# An antibody Fv against an ArsR-type helix-turn-helix domain

The starting design is an antibody Fv set against an HTH ArsR-type domain-containing protein from Companilactobacillus.

Target sequence: MTIEQTVKVHRALGDITRFKIVLHLQNGRSLCPSDLSHELNEIPASTLSHHLKVLIDCGLLIREKSGTYIDYSLNFKIAEKFLTKIEIGD

Starting design: VH: QVQLVQSGAEVRKPGASTKVSCKASGYTFTYFIIHWVRQAPGQGLEWMGIITIPWAFITYAQKLQGRVTMTRDTSTSTVYMELSSLRSEDTAVYYCARLEYDYDTGYWILDYWGQGTLVTVSS VL: QSVLTQPSSVSGTPGQRVTISCSGSSSNIRRYTVNWYQQLPGTAPKLLIYGDDYRPSGVPDRFSGSKSGTSASLAISGLQSEDEADYYCAARDRRLNVTVFGGGTKLTVL

Co-folded model of the target and the binder:
Amino acid sequence: MTIEQTVKVHRALGDITRFKIVLHLQNGRSLCPSDLSHELNEIPASTLSHHLKVLIDCGLLIREKSGTYIDYSLNFKIAEKFLTKIEIGD
Amino acid sequence: QVQLVQSGAEVRKPGASTKVSCKASGYTFTYFIIHWVRQAPGQGLEWMGIITIPWAFITYAQKLQGRVTMTRDTSTSTVYMELSSLRSEDTAVYYCARLEYDYDTGYWILDYWGQGTLVTVSS
Amino acid sequence: QSVLTQPSSVSGTPGQRVTISCSGSSSNIRRYTVNWYQQLPGTAPKLLIYGDDYRPSGVPDRFSGSKSGTSASLAISGLQSEDEADYYCAARDRRLNVTVFGGGTKLTVL
Repeated sequence: MTIEQTVKVHRALGDITRFKIVLHLQNGRSLCPSDLSHELNEIPASTLSHHLKVLIDCGLLIREKSGTYIDYSLNFKIAEKFLTKIEIGD
Repeated sequence: QVQLVQSGAEVRKPGASTKVSCKASGYTFTYFIIHWVRQAPGQGLEWMGIITIPWAFITYAQKLQGRVTMTRDTSTSTVYMELSSLRSEDTAVYYCARLEYDYDTGYWILDYWGQGTLVTVSS
Repeated sequence: QSVLTQPSSVSGTPGQRVTISCSGSSSNIRRYTVNWYQQLPGTAPKLLIYGDDYRPSGVPDRFSGSKSGTSASLAISGLQSEDEADYYCAARDRRLNVTVFGGGTKLTVL
């Protein structure tokens, strides 16, 4: 990883909402934006879309296409370097 | 080259336990998810569960919940599947398989499978 | 009873085209992509089709996948004797939160 990409990952994880998104995906599941909005107490779609873009741009998330659906999952190649196992309720 | 090499065939009595190993080589073990799938003689494939390797998060097939345990050892690049309280219907070939994201197409694939481990449950 | 329904067997003669159907629901095939696996006798399954209709490297273009609504189909053109195998469809299922397989289809080449 370059220094620039590493800084982008740290900046992306420096936000509580983005960190929660990552934790919801740490178990290897894939979630669509409506599922993620539900997990995040129904945050606005435009706000969620912005957060997902930041996480995609730094490499922490992977986008999977399924017809008209887009699902998001954690990129383990990047995430395992920056995350430990964290209980969601804490 | 990527390989998943499983432990050898086993014969067990009803009520016993079995533990199948799957040793990975030729790739970075912590980057992937491992699926377990079984196949009874003359039957189709049955998904058993997944384990994420970096943090060992596990999802089991609901009908196996309470009897199956999946673990991994990152120092030996090995995953394990243990099935307890064995019944005759647990006789099957057990497979491990690696899940990978294909960056070219944007789809998830099970690109490598172990050779399978026959577990026979007989009295 | 598989969540995904496949015919138990299909047959064809060399050079012909055969199709294998896979019937599911809005919680699996309509929602998620379908993968197909080929299993030759005595071997582990091998990925044949992924993402509904993509072929991995090394799979001949006579194998093709398609999906419409809650049904998927594997087509094999130019049938060859070495195509005799079991074929499985697979997809995620949103309601079960697992991967589900079809019951498998035995292809016989006459």

Nothing here was measured: every structure and outcome comes from structure prediction. Binder residues carry H: for the heavy chain or L: for the light chain, while target residues have no prefix. Numbering runs sequentially along each chain.

The Fv spans two neighboring surfaces. On the helical side, H:I33, H:T52 and H:P54 gather around F76, H:W55 reaches from Q26 to K85, and H:Y31 lies against K77 and E80. On the other side, CDR-H3 follows the strand from I62 to K65, and the light-chain arginines L:R31, L:R92 and L:R94 pair with D71, E64 and D35, respectively.

Each variant is built from, and compared with, the best design so far, which we call the parent.

## Along the target's strands

We begin with R to D at position L:31, in CDR-L1. The arginine forms a salt bridge with D71, packs against Y69 and hydrogen-bonds to S66 through its backbone. The substitution is predicted to weaken binding. Aspartate keeps only the Y69 contact, and the salt bridge from L:R94 to D35 also disappears. Placing a negative charge near D71 probably turns attraction into repulsion, so the arginine stays.

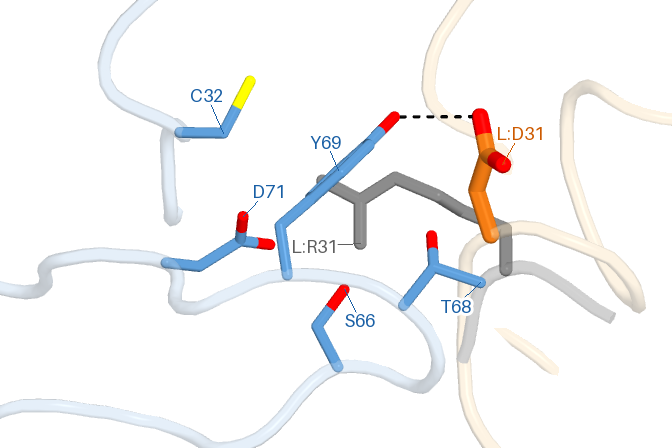
R to D at L:31 near S66, Y69 and D71, with the old side chain in gray, the new one in orange and target residues in blue. These views use one predicted model apiece and draw its polar contacts as dashes; only those that persist from model to model count as bonds in the text.

Next is G to Q at position H:106, in CDR-H3, where glycine only grazes R63, E64 and K65. Predicted affinity increases, and this variant becomes the parent. Glutamine touches those residues just as lightly, but H:Y107 now packs against E64, the backbone of H:W108 hydrogen-bonds to E64, and H:W55 adds packing with L83. Replacing a flexible glycine may help settle the loop against the strand.

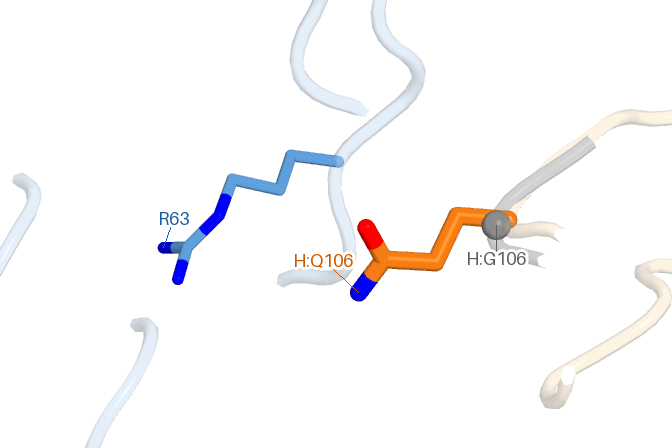
G to Q at H:106, shown with R63.

## Around F76 and its helix

This variant combines W to Y at position H:55 with Y to R at position H:107. The tryptophan, in CDR-H2, contacts Q26, L74, F76, A79, E80 and L83 through K85, and hydrogen-bonds to the L83 backbone; the tyrosine rests on E64. The modelled interface deteriorates sharply. H:Y55 hydrogen-bonds to the backbone of A79 and L83 but loses the packing with Q26, L74 and E80, while H:R107 engages K65. The smaller ring may underfill the site, although either substitution could be responsible.

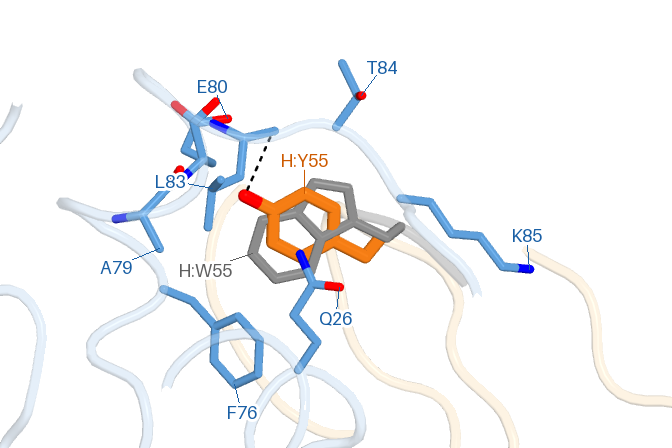
W to Y at H:55, among Q26, F76, A79, E80, L83 and K85.

Now we pair W to L at position H:55 with R to Y at position L:92. The tryptophan has the broad footprint just described, whereas in this parent the arginine only brushes S30, E64 and D71. The variant is expected to be a much weaker binder. It has no reliable pose, so we cannot read new contacts. Leucine is hydrophobic but lacks the wide ring and its hydrogen-bond donor, which may matter, though the light-chain change could contribute too.

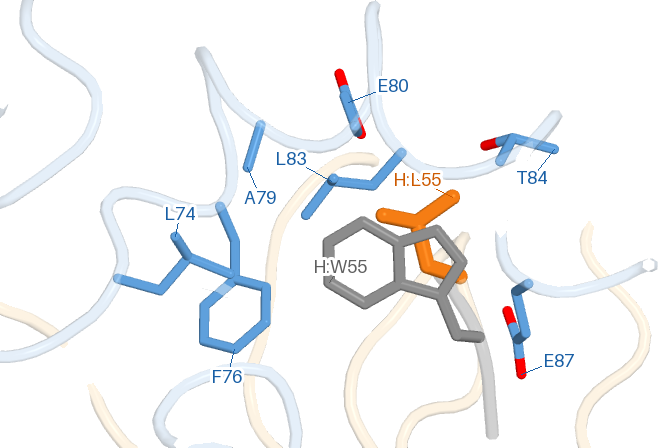
W to L at H:55, with L74, F76, A79, E80 and L83 nearby.

In CDR-H1 comes Y to P at position H:31, where tyrosine packs against K77 and E80. This is predicted to destabilize the complex. Proline makes no lasting target contact. Its neighbor H:F32 picks up F76 and K77, but H:P54 loses F76 and H:W55 loses E80. The tyrosine ring probably offers those long, charged side chains a surface that proline cannot.

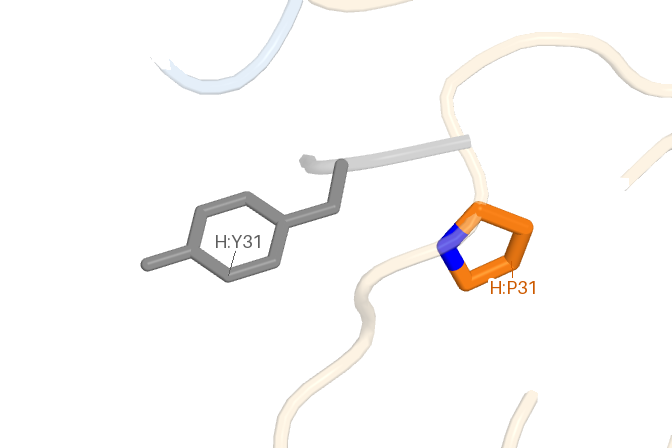
Y to P at H:31, with the old binder overlaid on the new pose and no target residue close enough to draw.

One residue along, we have F to I at position H:32. The phenylalanine makes only glancing contact with F76. Predicted affinity decreases steeply. Isoleucine has no stable hold on the target, and although H:Y31 gains F76, both H:T52 and H:P54 lose it, and H:T52 also leaves N27. The phenylalanine may therefore brace the neighboring loops, a role its own target contacts would not reveal.

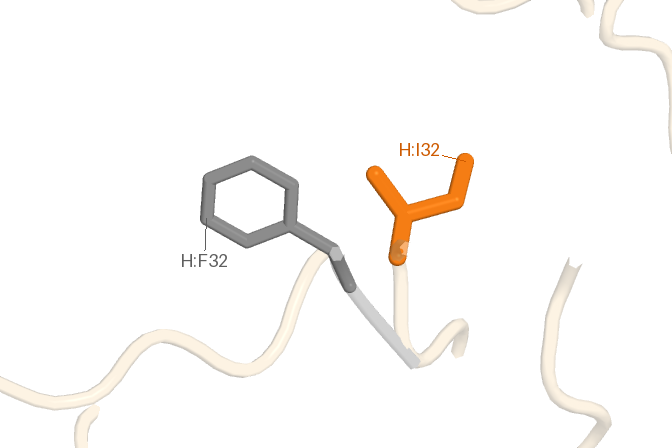
F to I at H:32, with no target residue within drawing range.

The next variant has W to Q at position H:55 and Q to E at position H:106. In the parent, the tryptophan covers the patch around F76 and L83, and the glutamine sits lightly on R63 through K65. The pair is predicted to weaken binding greatly. H:Q55 hardly reaches F76 and L83. H:E106 gains a salt bridge with R63 and packs on K65, but the E64 contacts from H:Y107 and H:W108 are lost. We cannot separate the substitutions, yet the new charge pair apparently does not make up for the lost packing.

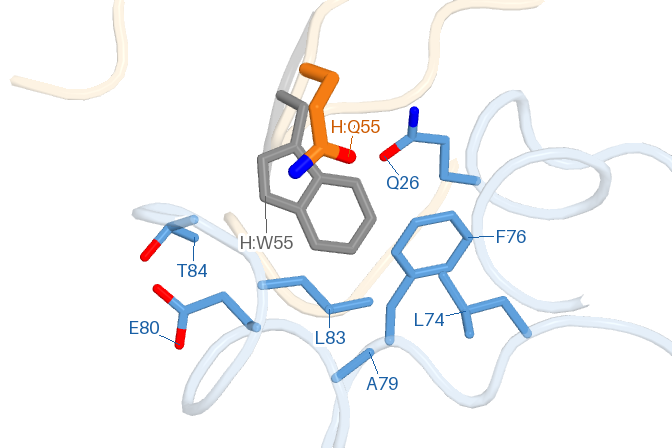
W to Q at H:55, beside Q26, L74, F76, A79 and L83.

## CDR-H3 and the surrounding loops

Consider Q to T at position H:106 alone, again replacing light contact with R63, E64 and K65. Predicted affinity is essentially unchanged, and the parent is kept. Threonine skims the same residues, while the backbone hydrogen bond from H:W108 to E64 drops out. That bond seems dispensable, and the earlier gain may owe more to removing glycine than to glutamine itself.

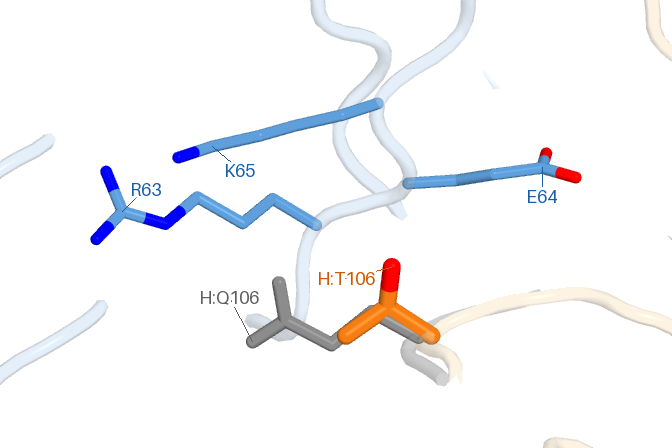
Q to T at H:106, alongside R63, E64 and K65.

We return to the tyrosine lying on K77 and E80, with Y to E at position H:31. The modelled interface deteriorates markedly. Glutamate only grazes F76 and K77, forming no salt bridge with the lysine. CDR-H3 also rearranges, gaining contacts with I62 and K65 but losing others with E64 and S73. As with proline, the missing ring is a likely cause, and a negative charge near E80 may add to the cost.

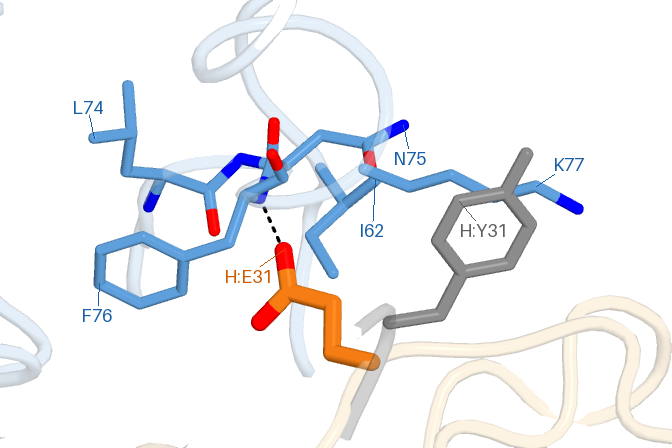
Y to E at H:31 near N75, F76 and K77, with the old binder overlaid on the new pose.

Here, A to W at position H:56 accompanies Q to D at position H:106. The alanine just reaches K85, and the glutamine is in loose contact with R63 through K65. Together they are predicted to destabilize the complex severely. The pose is too uncertain to assign contacts. A bulky ring might crowd CDR-H2, or aspartate might sit poorly near E64, but we cannot tell which.

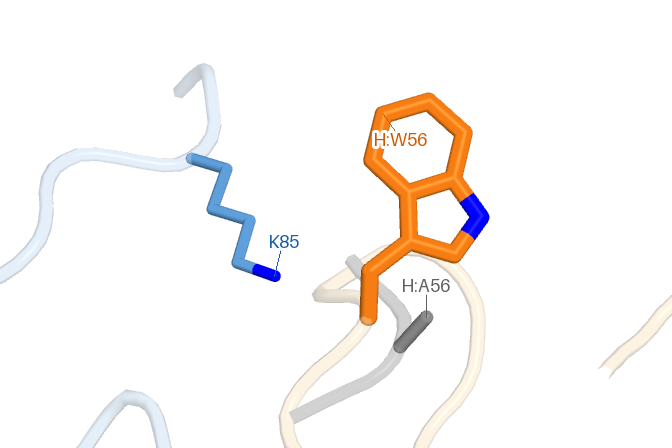
A to W at H:56 beside K85, with the variant overlaid on the parent's pose.

Next come Y to R at position H:101 and R to S at position L:31. The tyrosine packs on I62 and R63 and hydrogen-bonds to the R63 backbone; the arginine holds S66, Y69 and D71. This variant is expected to be a weaker binder. H:R101 bonds to the G28 backbone instead of the strand, and L:S31 retains only Y69. Losing the D71 salt bridge fits what we saw with aspartate, though the heavy-chain change may share the cost.

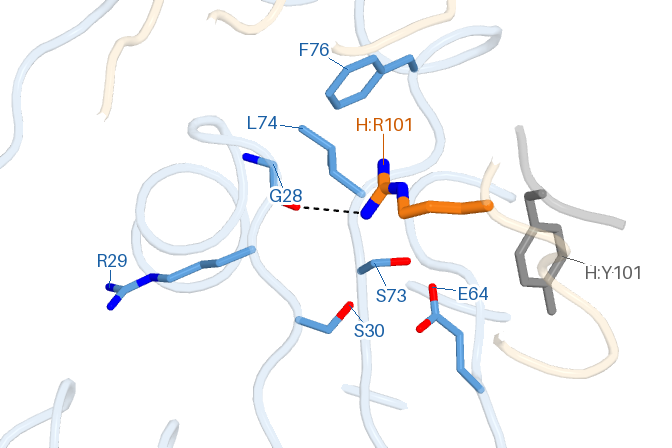
Y to R at H:101, with G28, R29, S30, E64 and S73 nearby.

In CDR-L3, we take R to H at position L:94, where arginine forms a salt bridge with D35. Predicted binding stays about level, so the parent stands. Histidine scarcely touches D35, which suggests that this salt bridge adds little. An exposed charge pair can be worth not much more than the contacts with water it replaces.

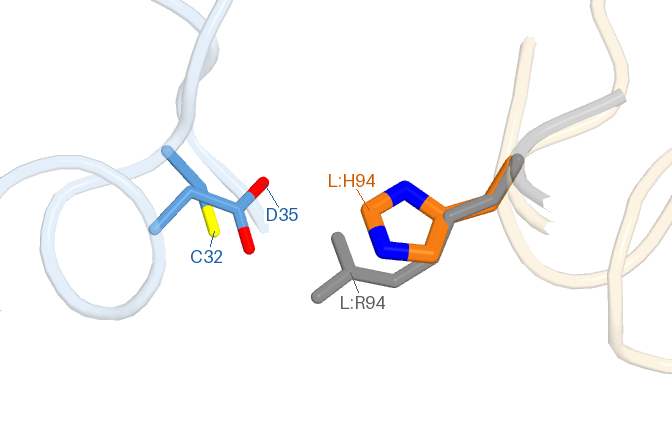
R to H at L:94, shown with C32 and D35.

## Between N27, F76 and the strands

This variant joins T to E at position H:52 with Y to L at position H:103. The threonine packs against N27 and F76, and the tyrosine hydrogen-bonds to N75. Predicted affinity decreases drastically, and no dependable pose emerges. Burying a charge against F76 would plausibly be costly, but leucine also cannot make the tyrosine's hydrogen bond, so the cause remains open.

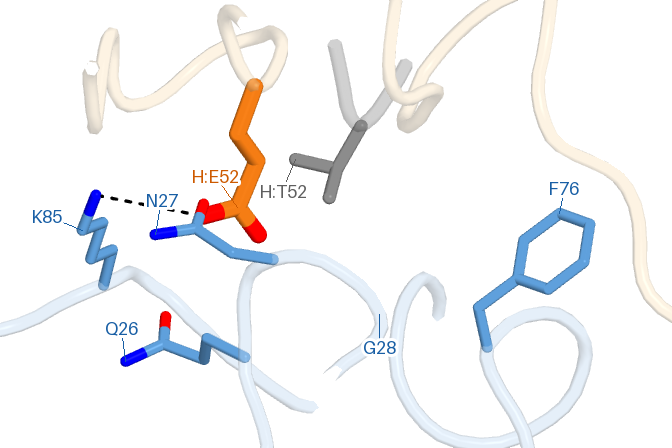
T to E at H:52, among Q26, N27, G28, F76 and K85.

At the same site between N27 and F76, we now have T to V at position H:52. It is predicted to strengthen binding, and the valine is carried forward. It keeps both contacts, while H:W108 gains packing with F76. Valine has nearly the shape of threonine, with a methyl in place of the hydroxyl, so it probably suits the aromatic neighbor better without needing more room.

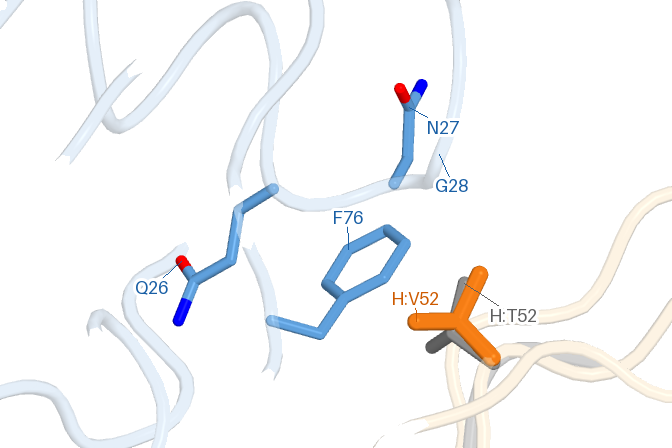
T to V at H:52, among Q26, N27, G28 and F76.

Now we combine W to F at position H:108 with V to A at position L:98. The tryptophan packs against I62, E64, S73 and F76 and hydrogen-bonds to E64 and S73; the valine has no consistent target contact. The modelled interface improves, giving us a new parent with both substitutions. H:F108 keeps only the packing with E64 and S73, and L:A98 stays off the target. H:Q106 now packs on K65 and forms a backbone-to-backbone hydrogen bond with it, and H:I33 reaches G28, while H:Y103 loses N75 and H:Y107 loses E64. The smaller side chains may let the loops seat more closely, but neither can be credited alone.

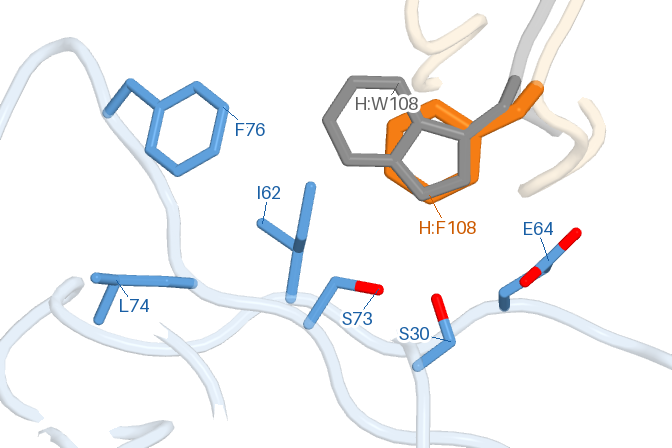
W to F at H:108, with I62, E64, S73 and F76 nearby.

Then we have Y to N at position H:31 with T to I at position L:33. The tyrosine still rests on K77 and E80, and the threonine lightly touches K65, S66 and G67. The combination is predicted to destabilize the complex substantially. L:I33 packs against S66, but H:N31 makes no lasting contact, H:I33 loses G28 and H:P54 loses F76. This echoes the other replacements of H:Y31, although the isoleucine may also play a part.

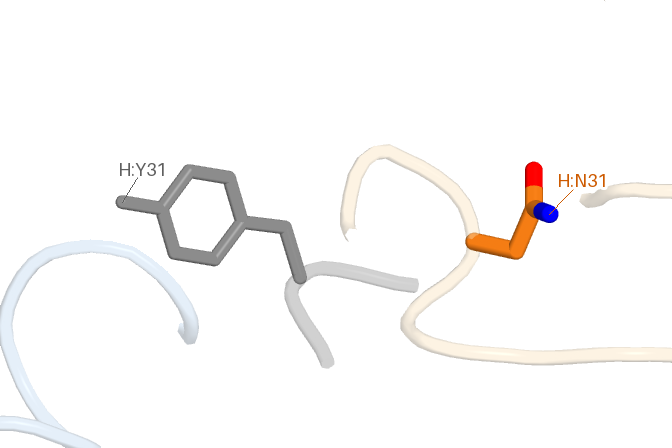
Y to N at H:31, with the old binder overlaid on the new pose and no target residue near enough to show.

## What this target wants from a binder

The best design carries G to Q at position H:106, T to V at position H:52, W to F at position H:108 and V to A at position L:98. Its interface is modelled with confidence, and it is expected to be a much stronger binder than the starting design.

Final design: VH: QVQLVQSGAEVRKPGASTKVSCKASGYTFTYFIIHWVRQAPGQGLEWMGIIVIPWAFITYAQKLQGRVTMTRDTSTSTVYMELSSLRSEDTAVYYCARLEYDYDTQYFILDYWGQGTLVTVSS VL: QSVLTQPSSVSGTPGQRVTISCSGSSSNIRRYTVNWYQQLPGTAPKLLIYGDDYRPSGVPDRFSGSKSGTSASLAISGLQSEDEADYYCAARDRRLNATVFGGGTKLTVL

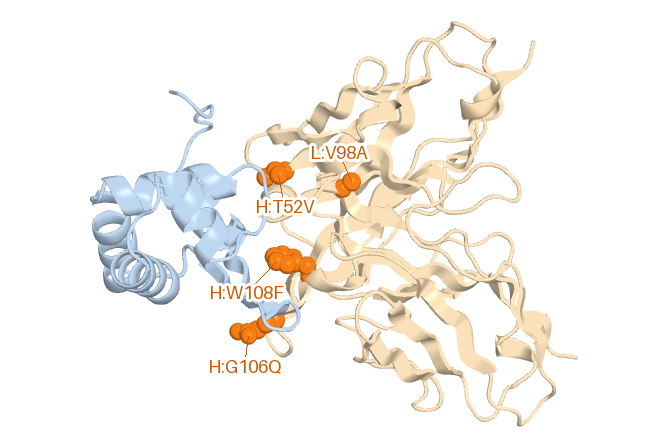
The whole final complex, with the target in pale blue, the binder in pale orange and side chains that differ from the start as orange spheres.

The predictions favor a hydrophobic, aromatic cluster around F76 and its helix: a small nonpolar valine at H:52, tyrosine at H:31 against K77 and E80, and phenylalanine at H:32, apparently as support. They also favor tryptophan at H:55, though it was only ever replaced alongside another substitution.

Along the strands, they favor glutamine or threonine over glycine at H:106, and arginine at L:31 facing D71. The best design also keeps H:Y101 against I62 and R63, and pairs H:F108 with L:A98. The salt bridge from L:94 to D35 appears optional.

On these predictions, avoid removing the rings at H:31, H:32 and H:55, or putting acidic side chains at H:31 or L:31. Treat a charge at H:52 and bulk at H:56 with caution, since each appeared only in a double substitution that left no reliable pose.